# Designing a minibinder against a DUF2325 domain

The surface this binder covered, on a DUF2325 domain-containing protein from Sporomusaceae, was a largely hydrophobic patch of strands and neighbouring helices, with charged side chains among them. The binder was a helical miniprotein of 93 residues. Every judgement about binding here came from scoring predicted structures, so neither structures nor outcomes were measured.

Target sequence: MSVMVIGGDYLGVIEKNLYSLGVTKLVHIDGRKAIKKSRLNIPKQISCVLVFTDYVNHNIVKIVKDAAKTQGVPSFFTKRSWGAMEAASMQDELLKLQRAN

Starting binder: NGEMSEEELEDQLSMFQLMFYLLEKQFKRIKSSKKVSEDAKKAIQEEVKSIRSIIKEIEKAKEKGEKKRVQRLLKELSRKILELFRLLRKAAN

The binder's first helix made most of the starting contacts, running from the target's Trp82 past Phe76 to Leu21, while its third helix rested near the target's Met90 and Leu94. A script chose the swaps, making each mutant from the parent sequence, meaning the best design up to that point. All swaps were in the binder.

Mutant 1. The swaps were p.Glu8Asp, p.Gln17Met and p.Leu18Met. Binder Glu8 had touched target Trp82, Gln17 had touched Phe76, and the binder's Leu18 had rested on Leu50 and Phe76. The modelled interaction got stronger, and this became the parent sequence. Asp8 formed a salt bridge with target Lys79, Met17 stayed on Phe76, and Met18 met Phe76 and the target's own Leu18. The new charge pair or the flexible, greasy methionines may have helped, but their effects could not be separated.

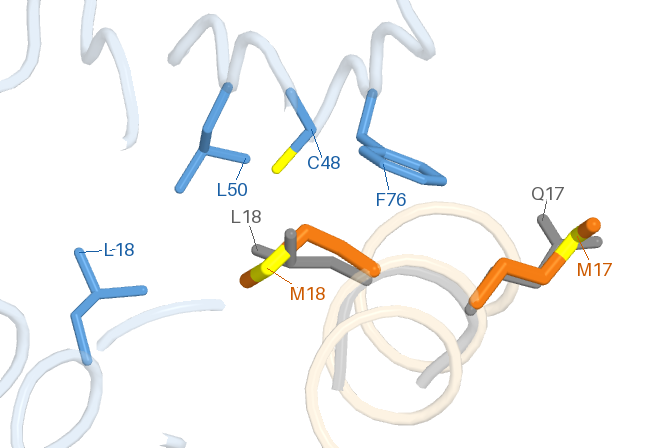
The swaps p.Leu18Met and p.Gln17Met, with old side chains in gray, new ones in orange, and target Leu18, Cys48, Leu50 and Phe76 in blue. Each close-up shows one of several predicted models, with close polar atoms joined by dashes; the discussion ignores those that don't recur across predictions.

Mutant 2. Here p.Ser14Ala came with p.Leu22Gln. Binder Ser14 had hydrogen-bonded to the backbone of target Phe77, and Leu22 had nestled against target Met1, Leu21 and Val23. The modelled interaction became much weaker, and the parent stayed. The mutant could not be placed reliably on the target, leaving its contacts unknown. Removing a hydrogen bond and putting a polar amide into a hydrophobic patch were both plausible costs.

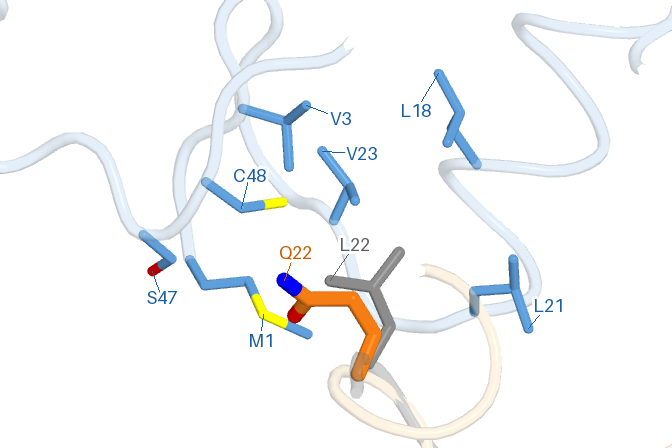
The p.Leu22Gln swap, overlaid on the parent's pose, near target Met1, Leu21 and Val23.

Mutant 3. This paired p.Asp11Ser in the first helix with p.Leu82Lys in the third. Binder Asp11 had touched target Thr78 and Trp82, its backbone hydrogen-bonding to Thr78, while Leu82 had touched Met90. The result was a stronger modelled interaction, and both swaps were kept. Ser11 preserved those contacts and added a hydrogen bond to the backbone of target Lys79. Lys82 still touched Met90, reached Glu93 and hydrogen-bonded to Ser89, so its long stem and charged tip may have suited this mixed surface.

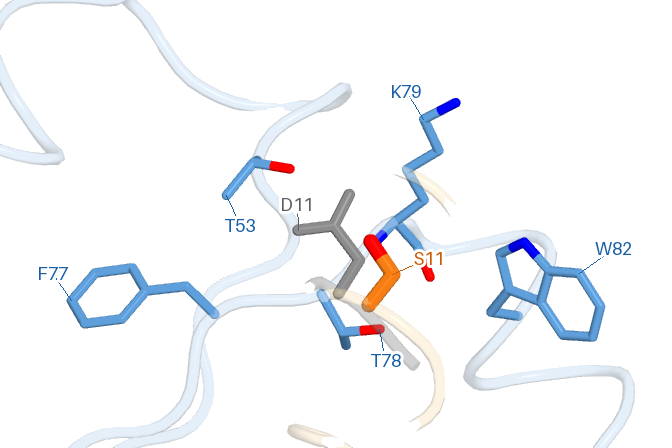
The p.Asp11Ser swap beside target Thr78, Lys79 and Trp82.

Mutant 4. Two first-helix neighbours changed through p.Met15Tyr and p.Phe16Lys. Both old residues had touched target Glu86, and Met15 had also covered Gly83. The modelled interaction strengthened, making this the new parent sequence. Tyr15 added contact with target Leu50 and a hydrogen bond to Asn17, while Lys16 formed a salt bridge with Glu86. Either gain could have outweighed the loss of binder Gln12's hydrogen bond to Glu86.

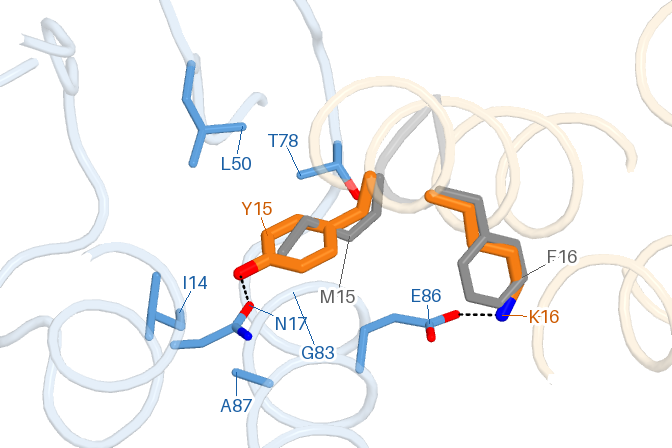
The swaps p.Met15Tyr and p.Phe16Lys with target Asn17, Leu50, Gly83 and Glu86.

Mutant 5. Next came p.Lys16Arg and p.Met18Ile. Binder Lys16 had paired with target Glu86, and Met18 had lain against target Leu18, Leu50 and Phe76. The modelled interaction weakened, so neither swap was kept. Arg16 retained the salt bridge, but Ile18 touched target Cys48 in place of Leu18, and binder Tyr15 lost Leu50. A shorter, branched side chain may have fitted less well, though arginine could have shared the blame.

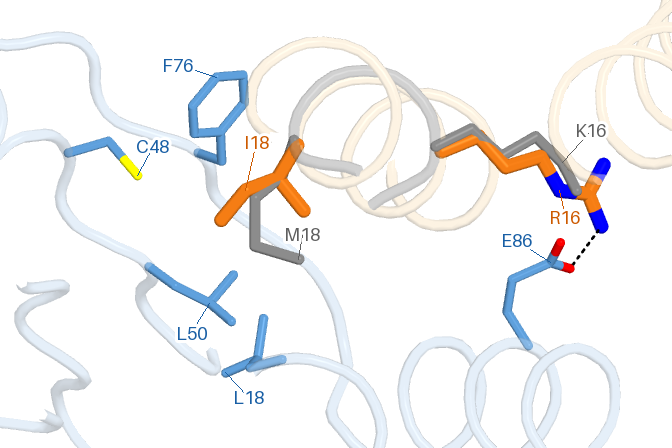
The swaps p.Met18Ile and p.Lys16Arg among target Leu18, Cys48, Leu50, Phe76 and Glu86.

Mutant 6. This combined p.Met4Leu, p.Gln12Lys and p.Ser32Lys. Binder Met4, in the opening loop, and Gln12 had both touched target Trp82, while Ser32, in another loop, had no lasting contact. The modelled interaction was about the same, and the parent was retained. Leu4 and Lys12 still touched Trp82 and Lys32 found no partner, suggesting that the tryptophan accepted different carbon chains beside it.

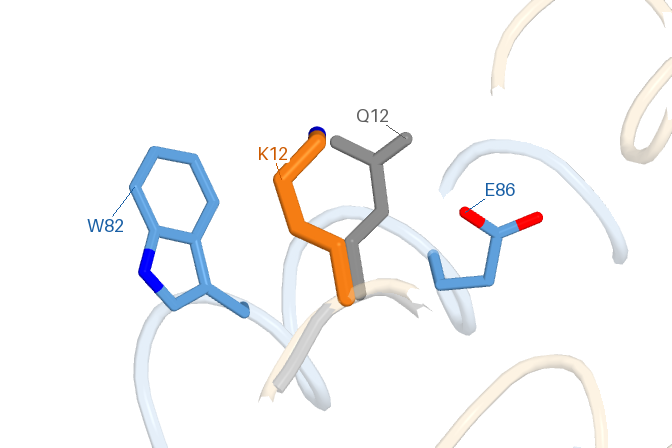
The p.Gln12Lys swap next to target Trp82 and Glu86.

Mutant 7. The swap p.Gln12Lys returned with p.Ser33Asp. Binder Gln12 had leaned on target Trp82, and Ser33 had sat in a loop off the interface. Little changed in the modelled interaction, so the parent stood. Lys12 kept the Trp82 contact, and the new negative charge at Asp33 apparently had nothing on the target to engage.

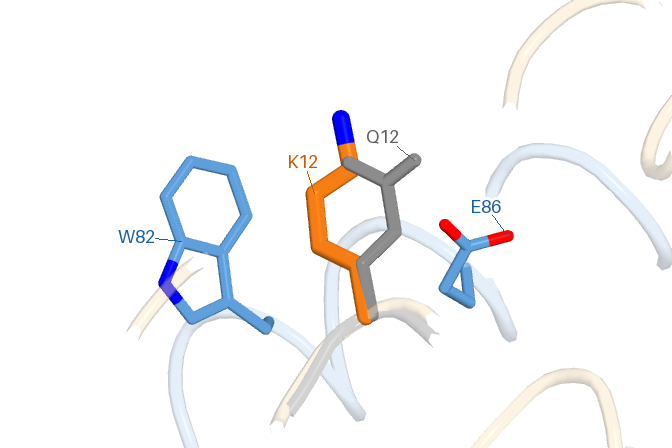
Target Trp82 and Glu86 around the p.Gln12Lys swap.

Mutant 8. Here p.Gln12Lys accompanied p.Phe20Ala. Binder Gln12 had touched target Trp82, whereas Phe20, on the same helix, had made no consistent contact. The modelled interaction held roughly steady, and neither swap was adopted. Lys12 stayed on Trp82 and Ala20 stayed off the target, so the large ring seemed dispensable for the interface.

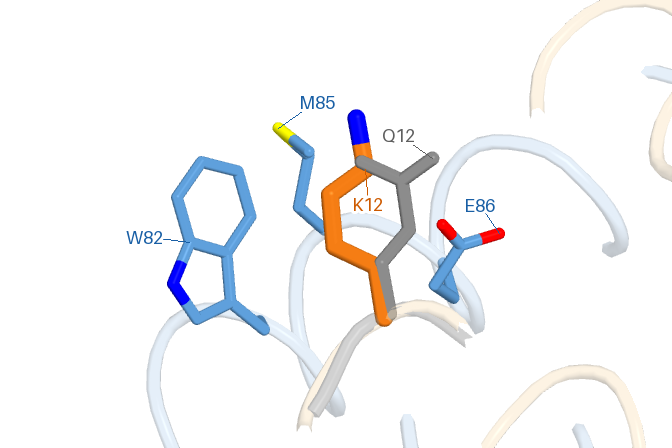
The p.Gln12Lys swap with target Trp82, Met85 and Glu86.

Mutant 9. The pair was p.Gln12Lys and p.Arg89Lys. Binder Gln12 had rested on target Trp82, and Arg89, in the third helix, on Leu94. With the modelled interaction essentially unchanged, the parent remained. Lys12 kept its contact, while Lys89 moved to target Leu97 and hydrogen-bonded to the backbone of Ser20, perhaps an even trade.

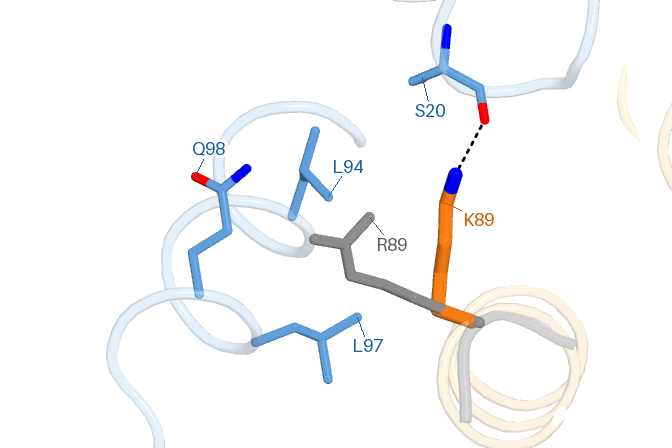
The p.Arg89Lys swap near target Ser20, Leu94, Leu97 and Gln98.

Mutant 10. This joined p.Leu9Gln to p.Gln12Lys. Binder Leu9 had no regular target partner, and Gln12 had touched Trp82. The modelled interaction came out level with that of the parent, which was kept. Gln9 made no stable contact and Lys12 still met Trp82, so the added polarity probably fell outside the interface.

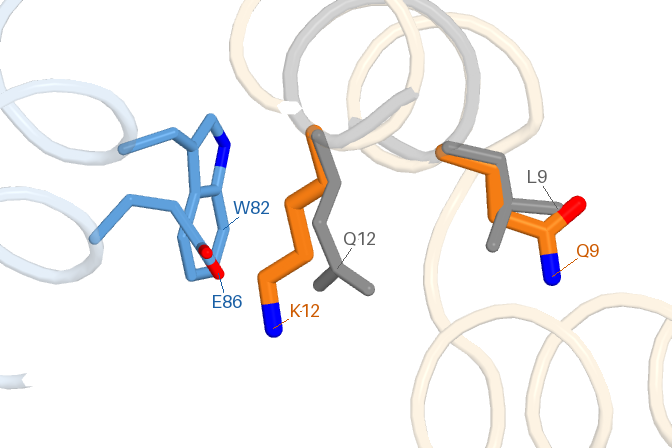
The swaps p.Gln12Lys and p.Leu9Gln, shown with target Trp82 and Glu86.

Mutant 11. The swaps were p.Gln12Lys and p.Tyr21Phe. Binder Gln12 had touched target Trp82, while Tyr21 had covered Ser47, Cys48, Pro74 and Phe76 and hydrogen-bonded to the Ser47 backbone. No clear shift in the modelled interaction followed, and the parent stayed. Both new residues kept the packing, but Phe21 lacked the hydrogen bond. The ring therefore appeared to matter more than its hydroxyl.

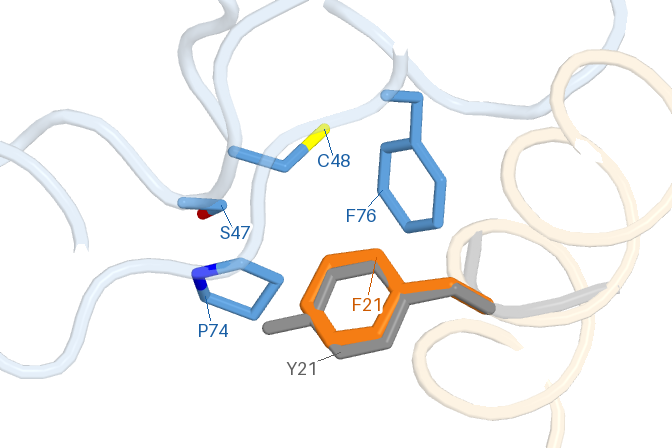
The p.Tyr21Phe swap against target Ser47, Cys48, Pro74 and Phe76.

Mutant 12. This time p.Gln12Lys came with p.Met18Phe. Binder Gln12 had touched target Trp82, and Met18 had contacted target Leu18, Leu50 and Phe76. The modelled interaction was about as strong as before, leaving the parent in place. Those contacts survived, and Phe18 also reached target Val3 and Cys48. However, binder Tyr15 lost its hydrogen bond to Asn17 and binder Lys25 left Ser47, which may have cancelled the extra packing.

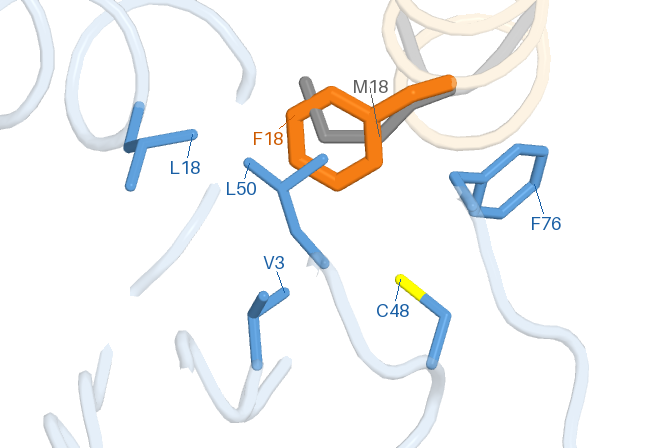
The p.Met18Phe swap among target Val3, Leu18, Cys48, Leu50 and Phe76.

Mutant 13. Tryptophans entered through p.Ser14Trp and p.Met18Trp. Binder Ser14 had bonded to the backbone of target Phe77, and Met18 had sat on target Leu18, Leu50 and Phe76. The modelled interaction got far weaker, and both swaps were dropped. Trp18 kept the same partners, while Trp14 touched Phe76 and Phe77 without the hydrogen bond. Binder Ser11, Tyr15 and Lys25 each lost some packing, suggesting that the bulky rings disturbed the seating of the helix.

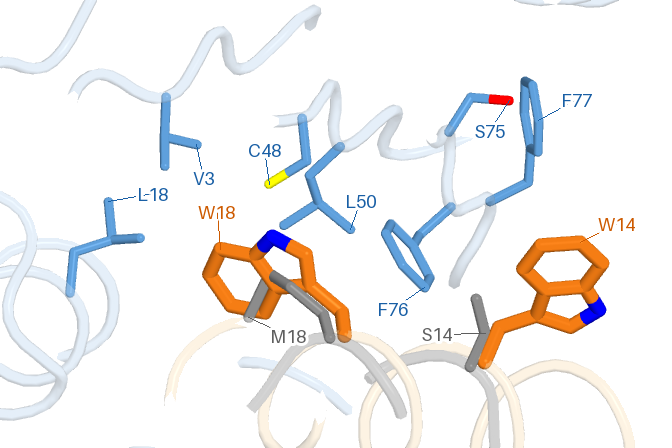
The swaps p.Met18Trp and p.Ser14Trp beside target Leu18, Leu50, Phe76 and Phe77.

Mutant 14. This combined p.Glu7Gln with p.Phe85Trp. Binder Glu7 had touched target Lys79, and Phe85 had spanned Ser20, Leu21, Met90, Leu94 and Leu97. The modelled interaction hardly moved, so the parent was retained. Gln7 let go of the target. Trp85 held Met90, Leu94 and Leu97, exchanged Leu21 for Glu93 and hydrogen-bonded to the Ser20 backbone, so this site seemed to have room for either aromatic.

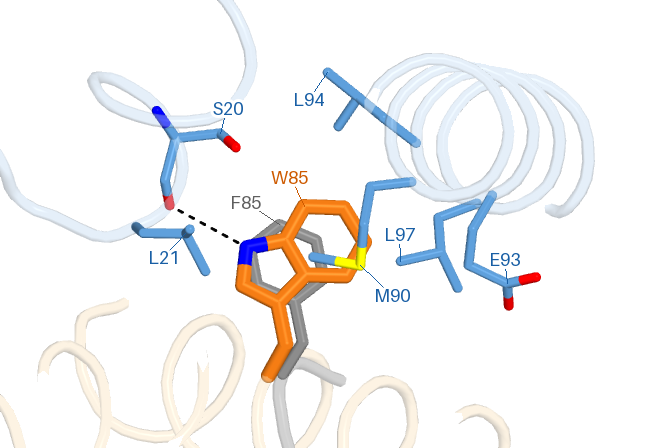
The p.Phe85Trp swap with target Ser20, Met90, Glu93, Leu94 and Leu97.

Mutant 15. The swaps were p.Tyr15His and p.Met19Arg. Binder Tyr15 had bonded to target Asn17 and touched Leu50, Gly83 and Glu86, while Met19 had lain on Leu21 and Met90. A much weaker modelled interaction resulted, and the parent stood. His15 lost Asn17 and Leu50 and picked up Thr78. Arg19 gained a salt bridge to target Glu86, but bringing charge against hydrophobic residues, losing the tyrosine, or both probably cost more.

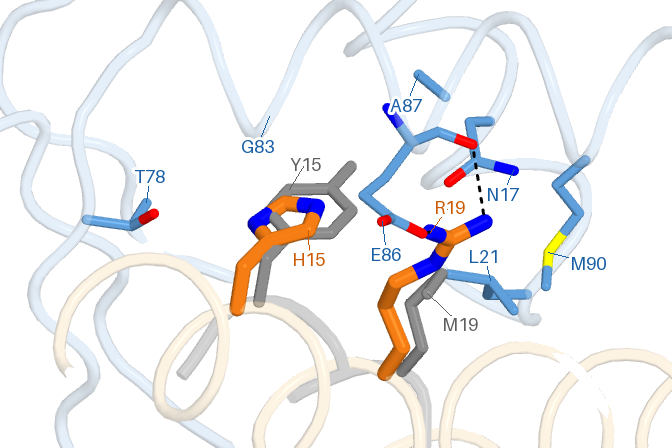
The swaps p.Tyr15His and p.Met19Arg near target Asn17, Leu21, Glu86 and Met90.

Mutant 16. Here p.Met4Leu, p.Gln12Lys and p.Tyr21Phe were brought together. Binder Met4 and Gln12 had touched target Trp82, and Tyr21 had covered the patch around Ser47 and Pro74. The modelled interaction remained much the same, as did the choice of parent. The packing persisted without the Ser47 hydrogen bond, again suggesting that these positions tolerated modest changes.

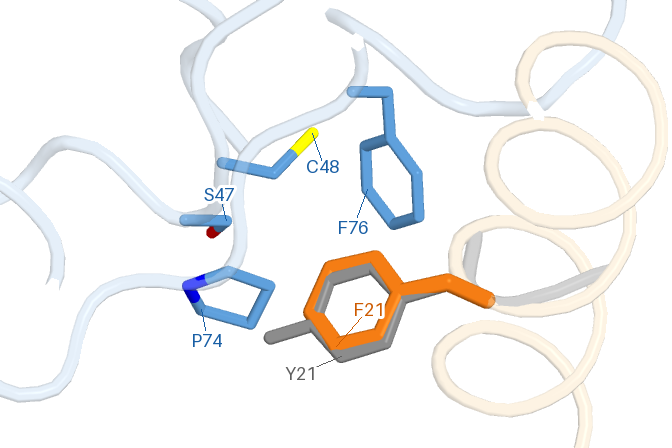
Target Ser47, Cys48, Pro74 and Phe76 around the p.Tyr21Phe swap.

Mutant 17. This carried p.Tyr15Phe, p.Lys16Arg and p.Met18Leu. Binder Tyr15 had reached target Asn17 and Leu50, Lys16 had paired with Glu86, and Met18 had touched target Leu18, Leu50 and Phe76. The modelled interaction grew weaker, and the swaps were discarded. Arg16 kept the salt bridge, but Phe15 lost Asn17 and Leu50, and the new leucine missed target Leu18. The absent hydroxyl and the leucine's shorter reach were likely causes, though neither was tested alone.

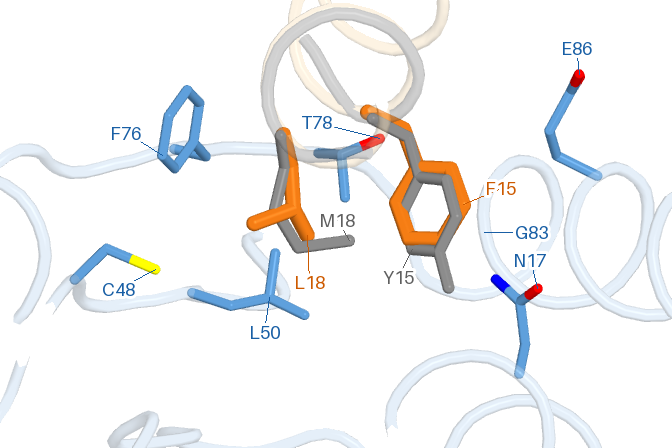
The swaps p.Tyr15Phe and p.Met18Leu with target Asn17, Leu50, Phe76 and Thr78.

Mutant 18. The swaps were p.Ser11Asp, p.Tyr21Phe and p.Ala92Gln. Binder Ser11 and Tyr21 had bonded to the target backbone at Lys79 and Ser47 respectively, and Ala92 had no persistent contact. The modelled interaction showed no real change, and the parent was kept. Both bonds disappeared, the packing remained, and Gln92 stayed off the target. That Asp11 could return hinted that Lys82 mattered more in mutant 3.

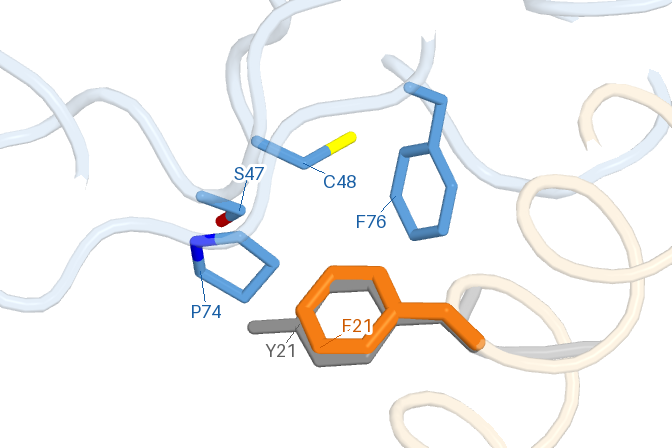
The p.Tyr21Phe swap beside target Ser47, Cys48, Pro74 and Phe76.

Mutant 19. This combined p.Met4Trp, p.Tyr15Gly and p.Tyr21Lys. Binder Met4 had touched target Trp82, Tyr15 had spanned Asn17, Leu50, Gly83 and Glu86, and Tyr21 had covered Ser47, Cys48, Pro74 and Phe76. The modelled interaction weakened, and the parent stayed. Trp4 only grazed Trp82, Gly15 scarcely reached Thr78, and Lys21 kept just Phe76. Removing both tyrosine rings probably cost packing, and glycine may also have loosened the helix.

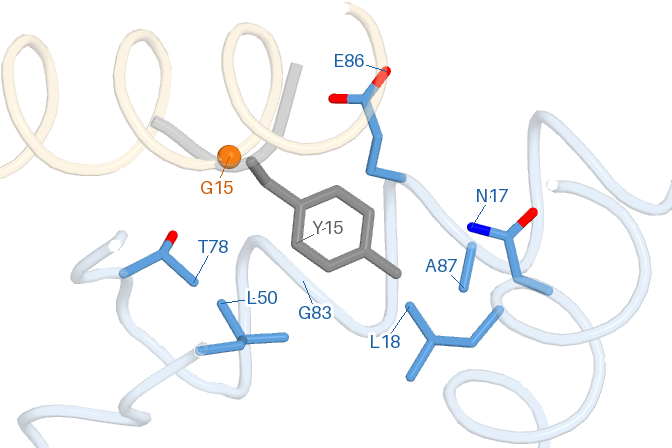
The p.Tyr15Gly swap near target Asn17, Leu50, Thr78, Gly83 and Glu86.

The best design overall was mutant 4, whose modelled interaction was far stronger than the starting binder's and whose interface was confidently predicted. It carried p.Glu8Asp, p.Asp11Ser, p.Met15Tyr, p.Phe16Lys, p.Gln17Met, p.Leu18Met and p.Leu82Lys.

Final binder: NGEMSEEDLESQLSYKMMMFYLLEKQFKRIKSSKKVSEDAKKAIQEEVKSIRSIIKEIEKAKEKGEKKRVQRLLKELSRKIKELFRLLRKAAN

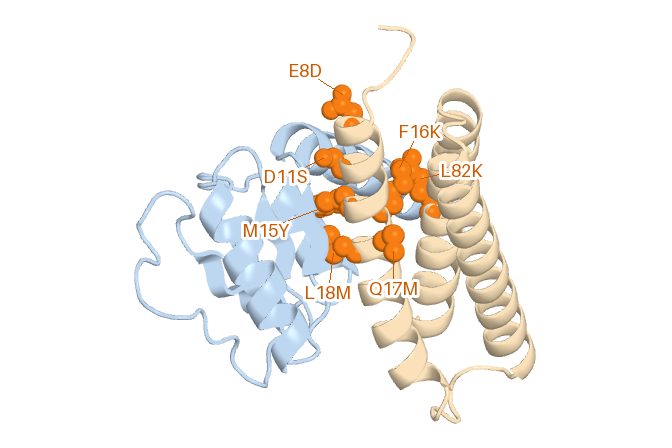
The whole final complex, with the target in pale blue, the binder in pale orange and side chains that differ from the start as orange spheres.

The predictions favored a binder whose first helix laid a hydrophobic face across target Leu18, Leu21, Leu50 and Phe76. That meant methionine at binder positions 17, 18 and 19, leucine at 22 and an aromatic ring at 21, with phenylalanine also tolerated at 18. Within that face, they favored a small hydrogen-bonding serine at 14 and a tyrosine at 15 that could reach target Asn17. On the third helix, either phenylalanine or tryptophan at 85 covered target Met90, Leu94 and Leu97.

Around this core, the favored design matched charges, placing binder Asp8 by target Lys79, Lys16 by Glu86 and Lys82 by Glu93. Swaps at binder position 12 or away from the interface made little predicted difference. Because swaps always came in groups, the lessons for single positions remained inferences. With that caution, the predictions favored avoiding polar or charged side chains at 19 and 22, the loss of Ser14 or Tyr15, paired tryptophans at 14 and 18, and branched residues at 18 alongside arginine at 16.